The target is a DUF4432 family protein from Alphaproteobacteria, possibly one domain of it.

Target sequence: MIGEKSALLDVSLRVDNLKKTPMDLMYLAHANFRPADNGELVYTAPYTAEAVRVRRSIPGHITPKPGYPEFLAELAANPVIHHRLEPELGFDPEVAFTIDMKPDKAGFAHALQKRPDGTADYIRYRPEQAAKCIRWICRTPDQDAIGMAFPATAEVEGYAAEKRKGNIVVLDGGKSWRVDMRLGLLTAAETEAAIRDIEAARKT

Starting nanobody, numbered sequentially along the chain: EVQLQASGGGLVQAGGSLRLSCAASRSIPRVLIMGWYRQAPGKQRELVASIRSRGDTNYPDSVKGRFAISRDNAENTVYLQMNSLKPEDTAVYYCNTLLKSLESFWGQGTQVTVSS

All structures and binding changes described here are computed predictions, not measurements.

## Design 1: position 52

What does tyrosine in place of Arg52 do in the binder's CDR2?

Result: Predicted affinity increases sharply. Arginine packs against target Ile81 and forms a salt bridge with target Glu86. Tyrosine keeps only the Ile81 contact, and binder Asn58 leaves target Ala77. An aromatic ring may suit the greasy isoleucine better. Tyr52 enters the parent sequence.

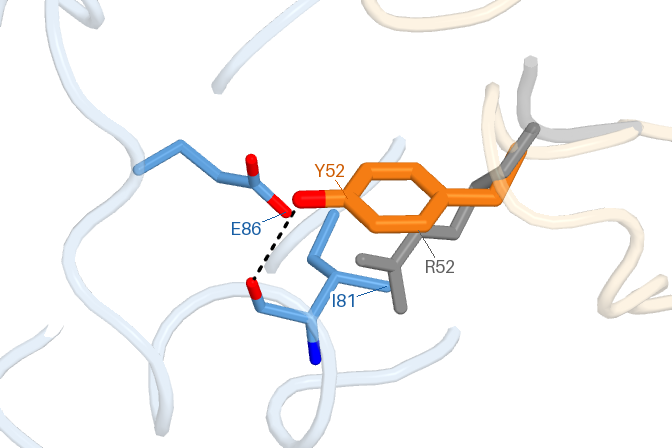
Tyrosine in place of Arg52 near Ile81 and Glu86, with the old side chain gray, the new one orange and target residues blue. These views use one predicted model apiece and draw its polar contacts as dashes; the text counts only contacts that most of the models share.

## Design 2: position 50

How does glutamate fare in place of Ser50, also in CDR2?

Result: Computed binding drops steeply, with no reliable pose. Serine hydrogen-bonds to target Glu74, and a longer, negative side chain probably crowds and repels that partner.

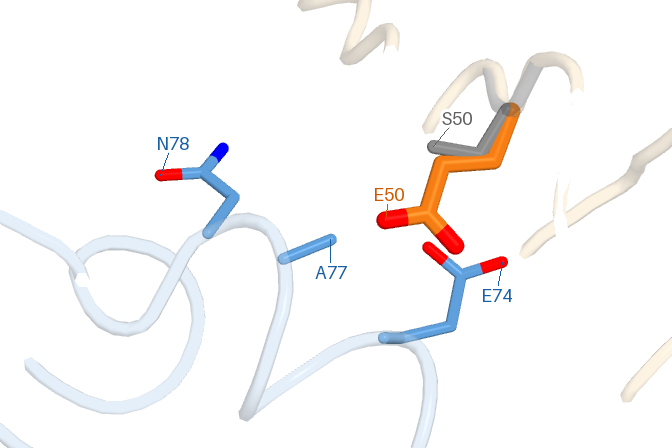
Glutamate in place of Ser50, overlaid on the parent pose near target Glu74, Ala77 and Asn78.

## Design 3: position 102

What happens with glycine in place of Leu102 in CDR3?

Result: The design is predicted to bind far worse and has no convincing placement. Leucine rests against target Lys65 and Phe71 while its backbone hydrogen-bonds to target Gly67. Glycine removes the packing surface and may loosen the loop.

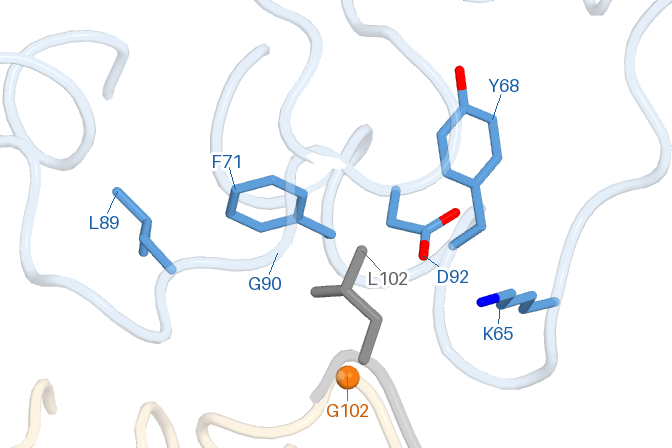
Glycine in place of Leu102 near target Lys65, Phe71 and Leu89.

## Design 4: positions 30 and 50

What about asparagine in place of both Arg30 in CDR1 and Ser50?

Result: A much weaker binder is expected, and its pose is uncertain. Asparagine lacks the charge behind Arg30's salt bridge with target Glu88, and may be too large for serine's spot beside target Glu74. Either substitution could be responsible.

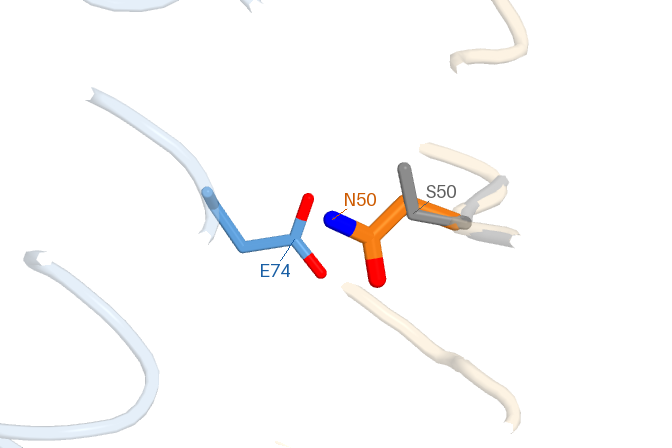
Asparagine in place of Ser50, overlaid on the parent pose near target Glu74.

## Design 5: positions 52 and 54

In CDR2, what follows from arginine in place of Tyr52 and phenylalanine in place of Arg54?

Result: The pair is predicted to destabilize the complex greatly. Arg52 contacts target Glu40 and Val80 instead of Ile81. Phe54 still lies against target Arg84, now without a like charge, but loses the salt bridge to target Glu86. Binder Leu32, Leu98 and Lys100 also lose contacts, suggesting a shifted pose.

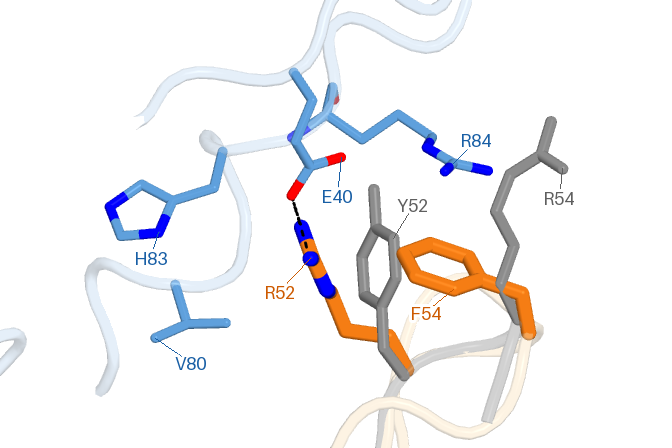
Arginine in place of Tyr52 and phenylalanine in place of Arg54 near target Glu40, Val80 and Arg84, with the parent overlaid on the new pose.

## Design 6: position 58

What is the effect of aspartate in place of Asn58 in CDR2?

Result: Predicted affinity decreases sharply, and no dependable pose emerges. Asparagine sits against target Asn78. Aspartate is similar in shape, so its charge is the likely problem on this acidic surface.

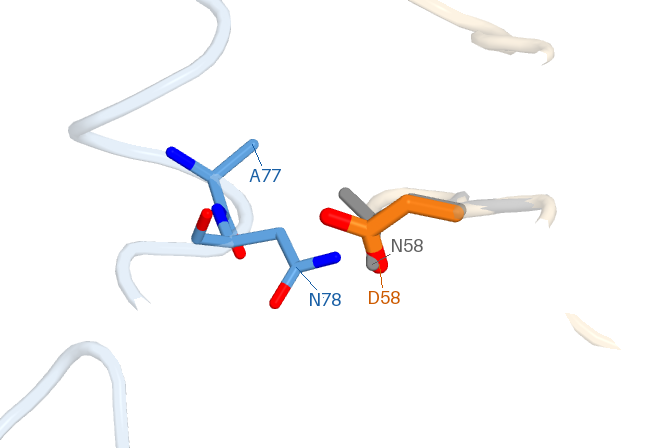
Aspartate in place of Asn58, overlaid on the parent pose near target Ala77 and Asn78.

## Design 7: position 52

How does isoleucine in place of Tyr52 compare?

Result: Computed binding goes far down, leaving the pose unresolved. Hydrophobicity alone seems insufficient: a short, branched side chain may not cover target Ile81 as the ring does.

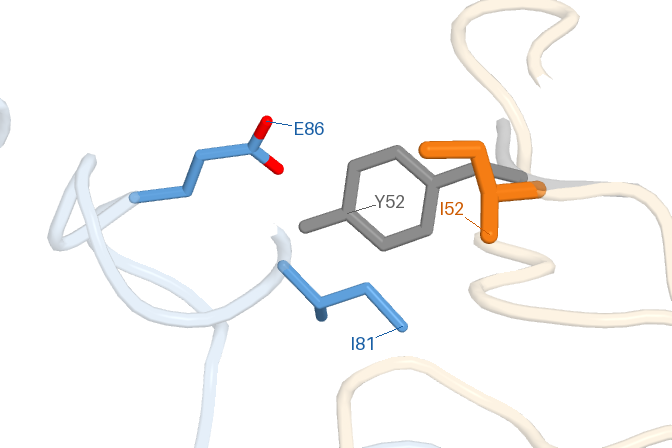
Isoleucine in place of Tyr52 near target Ile81 and Glu86.

## Design 8: positions 33 and 102

What comes of tyrosine in place of Ile33 in CDR1, with asparagine in place of Leu102?

Result: This design is expected to bind much worse and cannot be placed reliably. Tyrosine adds bulk where isoleucine meets target Glu74, while asparagine brings a polar group to leucine's position against target Phe71. Their effects cannot be separated.

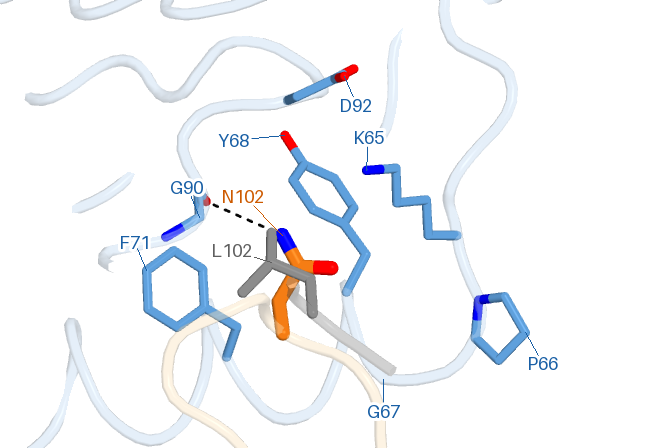
Asparagine in place of Leu102 near target Lys65, Gly67 and Phe71.

## Design 9: positions 58 and 101

What happens with phenylalanine in place of Asn58 and, in CDR3, aspartate in place of Ser101?

Result: Together they are predicted to stabilize the complex. Phe58 keeps the contact with target Asn78 and adds Ala77. Ser101 only grazes target Lys65, and Asp101 grazes both Lys65 and Glu88. Binder Glu103 now meets target Pro66. The ring's broader packing is a plausible cause, though it is not tested alone. Both substitutions join the parent sequence.

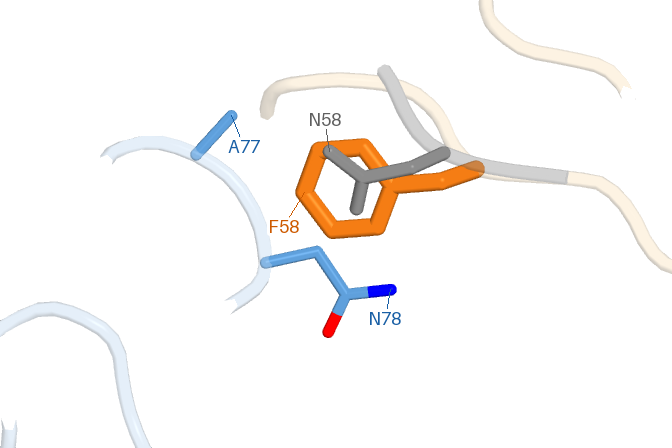
Phenylalanine in place of Asn58 near target Ala77 and Asn78.

## Design 10: positions 53 and 102

How does the binder respond to tyrosine in place of Ser53 in CDR2 and threonine in place of Leu102?

Result: Predicted affinity falls a long way. Serine has no steady partner, whereas Tyr53 packs against and hydrogen-bonds to target Glu86. Thr102 retains target Gly67 and Phe71 but loses Lys65. Binder Asp101 gains a backbone hydrogen bond to that lysine, and binder Glu103 leaves target Pro66. Losing leucine's bulk may outweigh the new bonds, but Tyr53 could also contribute.

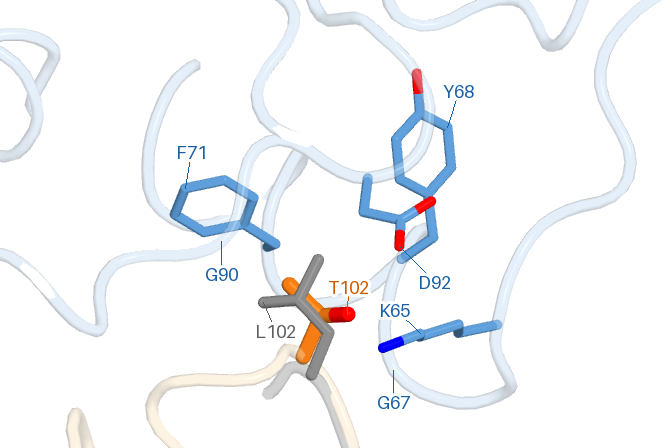
Threonine in place of Leu102 near target Lys65, Gly67 and Phe71.

## Design 11: position 50

What does tyrosine in place of Ser50 do?

Result: It is predicted to destabilize the complex severely, with no trustworthy pose. Both residues carry a hydroxyl, but the ring probably cannot fit where serine bonds to target Glu74.

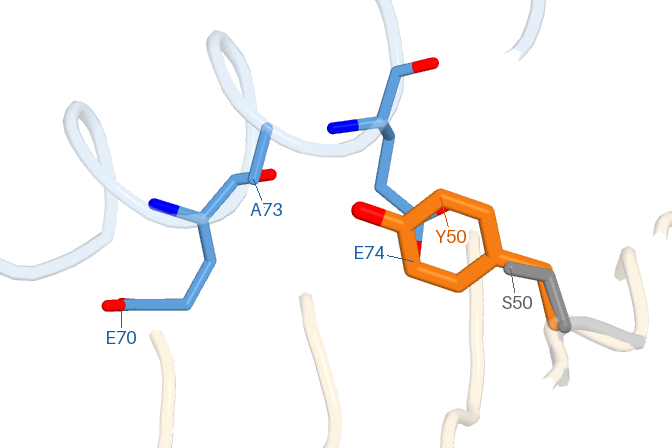
Tyrosine in place of Ser50, overlaid on the parent pose near target Glu70, Ala73 and Glu74.

## Design 12: positions 96 and 98

In CDR3, how do aspartate in place of Asn96 and arginine in place of Leu98 fare?

Result: The nanobody is expected to be a far weaker binder, and its placement is unclear. Asn96 brushes target Glu70, which aspartate could repel. Leu98 nestles against target Gly67 and Phe71, where arginine might bury a charge. Either could explain the loss.

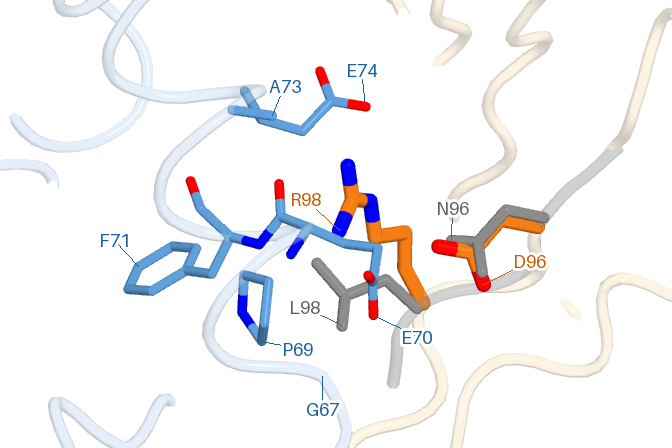
Aspartate in place of Asn96 and arginine in place of Leu98, overlaid on the parent pose near target Gly67, Glu70 and Phe71.

## Design 13: positions 101 and 104

What about glycine in place of Asp101 and aspartate in place of Ser104, both in CDR3?

Result: Computed binding goes down heavily, and no firm pose is found. Ser104 hydrogen-bonds to target Glu70, so aspartate would set acid against acid. Asp101 makes only glancing contacts, but glycine could make the loop floppier.

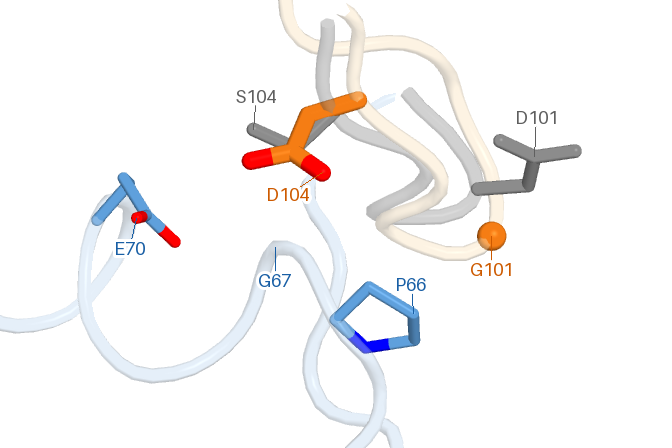
Glycine in place of Asp101 and aspartate in place of Ser104, with target Pro66, Gly67 and Glu70.

## Design 14: position 32

What is the effect of phenylalanine in place of Leu32 in CDR1?

Result: The design is predicted to bind better. Phenylalanine keeps leucine's contacts with target Phe71 and Leu89 and also reaches target Glu86. Binder Leu102 gains packing against target Gly90 and Asp92. The larger ring likely fills this hydrophobic patch more completely. Phe32 joins the parent sequence.

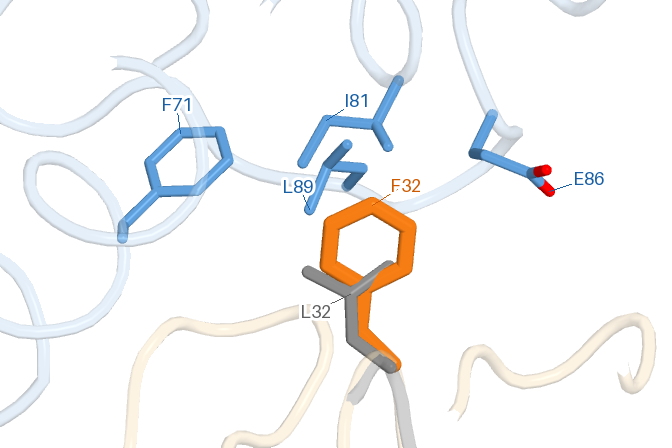
Phenylalanine in place of Leu32 near target Phe71, Ile81, Glu86 and Leu89.

## Design 15: position 104

How does threonine in place of Ser104 compare?

Result: Predicted affinity is essentially unchanged. Threonine trades the hydrogen bond to target Glu70 for packing against target Pro66 and Gly67. Binder framework residue Trp106 now hydrogen-bonds to Glu70, perhaps compensating. The parent sequence keeps serine.

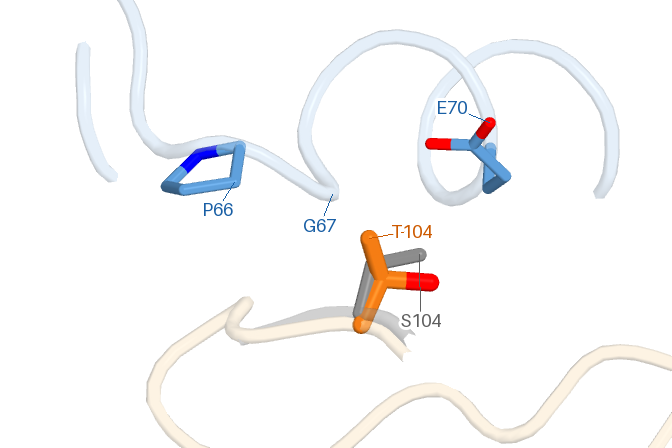
Threonine in place of Ser104 near target Pro66, Gly67 and Glu70.

## Design 16: position 33

What happens with leucine in place of Ile33?

Result: Computed binding stays about level. Both isomers rest against target Glu74. New contacts appear elsewhere, including binder Phe32 with target Ile81 and a hydrogen bond from binder Tyr52 to Glu74, without an evident net benefit. Isoleucine stays.

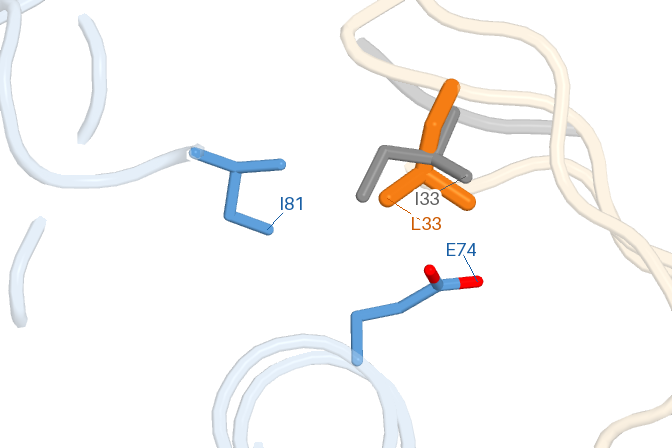
Leucine in place of Ile33 near target Glu74 and Ile81.

## The final binder

Design 14 is the best overall. It carries Phe32, Tyr52, Phe58 and Asp101, has a confidently modelled interface and is predicted to bind far better than the starting nanobody.

Final sequence: EVQLQASGGGLVQAGGSLRLSCAASRSIPRVFIMGWYRQAPGKQRELVASIYSRGDTFYPDSVKGRFAISRDNAENTVYLQMNSLKPEDTAVYYCNTLLKDLESFWGQGTQVTVSS

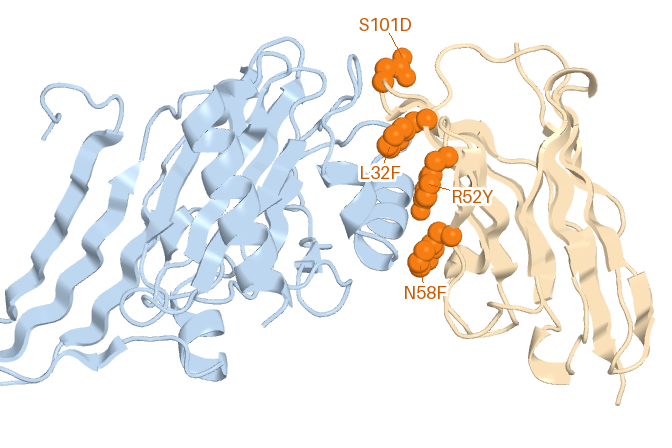
The final complex, with the target pale blue, the binder pale orange and side chains that differ from the start as orange spheres.

## What this target wants

The predictions favor aromatic rings on the target's nonpolar patches: binder Phe32 against Phe71 and Leu89, Tyr52 against Ile81 and, less certainly, Phe58 against Ala77 and Asn78. Binder Leu102 appears to anchor CDR3 on target Phe71, alongside Leu98.

Small hydroxyl side chains seem to suit the target's helical glutamates: serine at binder position 50 beside Glu74, and serine or threonine at 104 near Glu70. Position 33 accepts isoleucine or leucine. Binder Arg30, Arg54 and Lys100 form salt bridges with target Glu88 and Glu86, though none is tested alone.

The predictions argue against enlarging Ser50, shrinking Leu102, using arginine or isoleucine at 52, and placing acids at 50 or 58. Acids at 96 and 104, near target Glu70, are also suspect, but appear only in paired substitutions.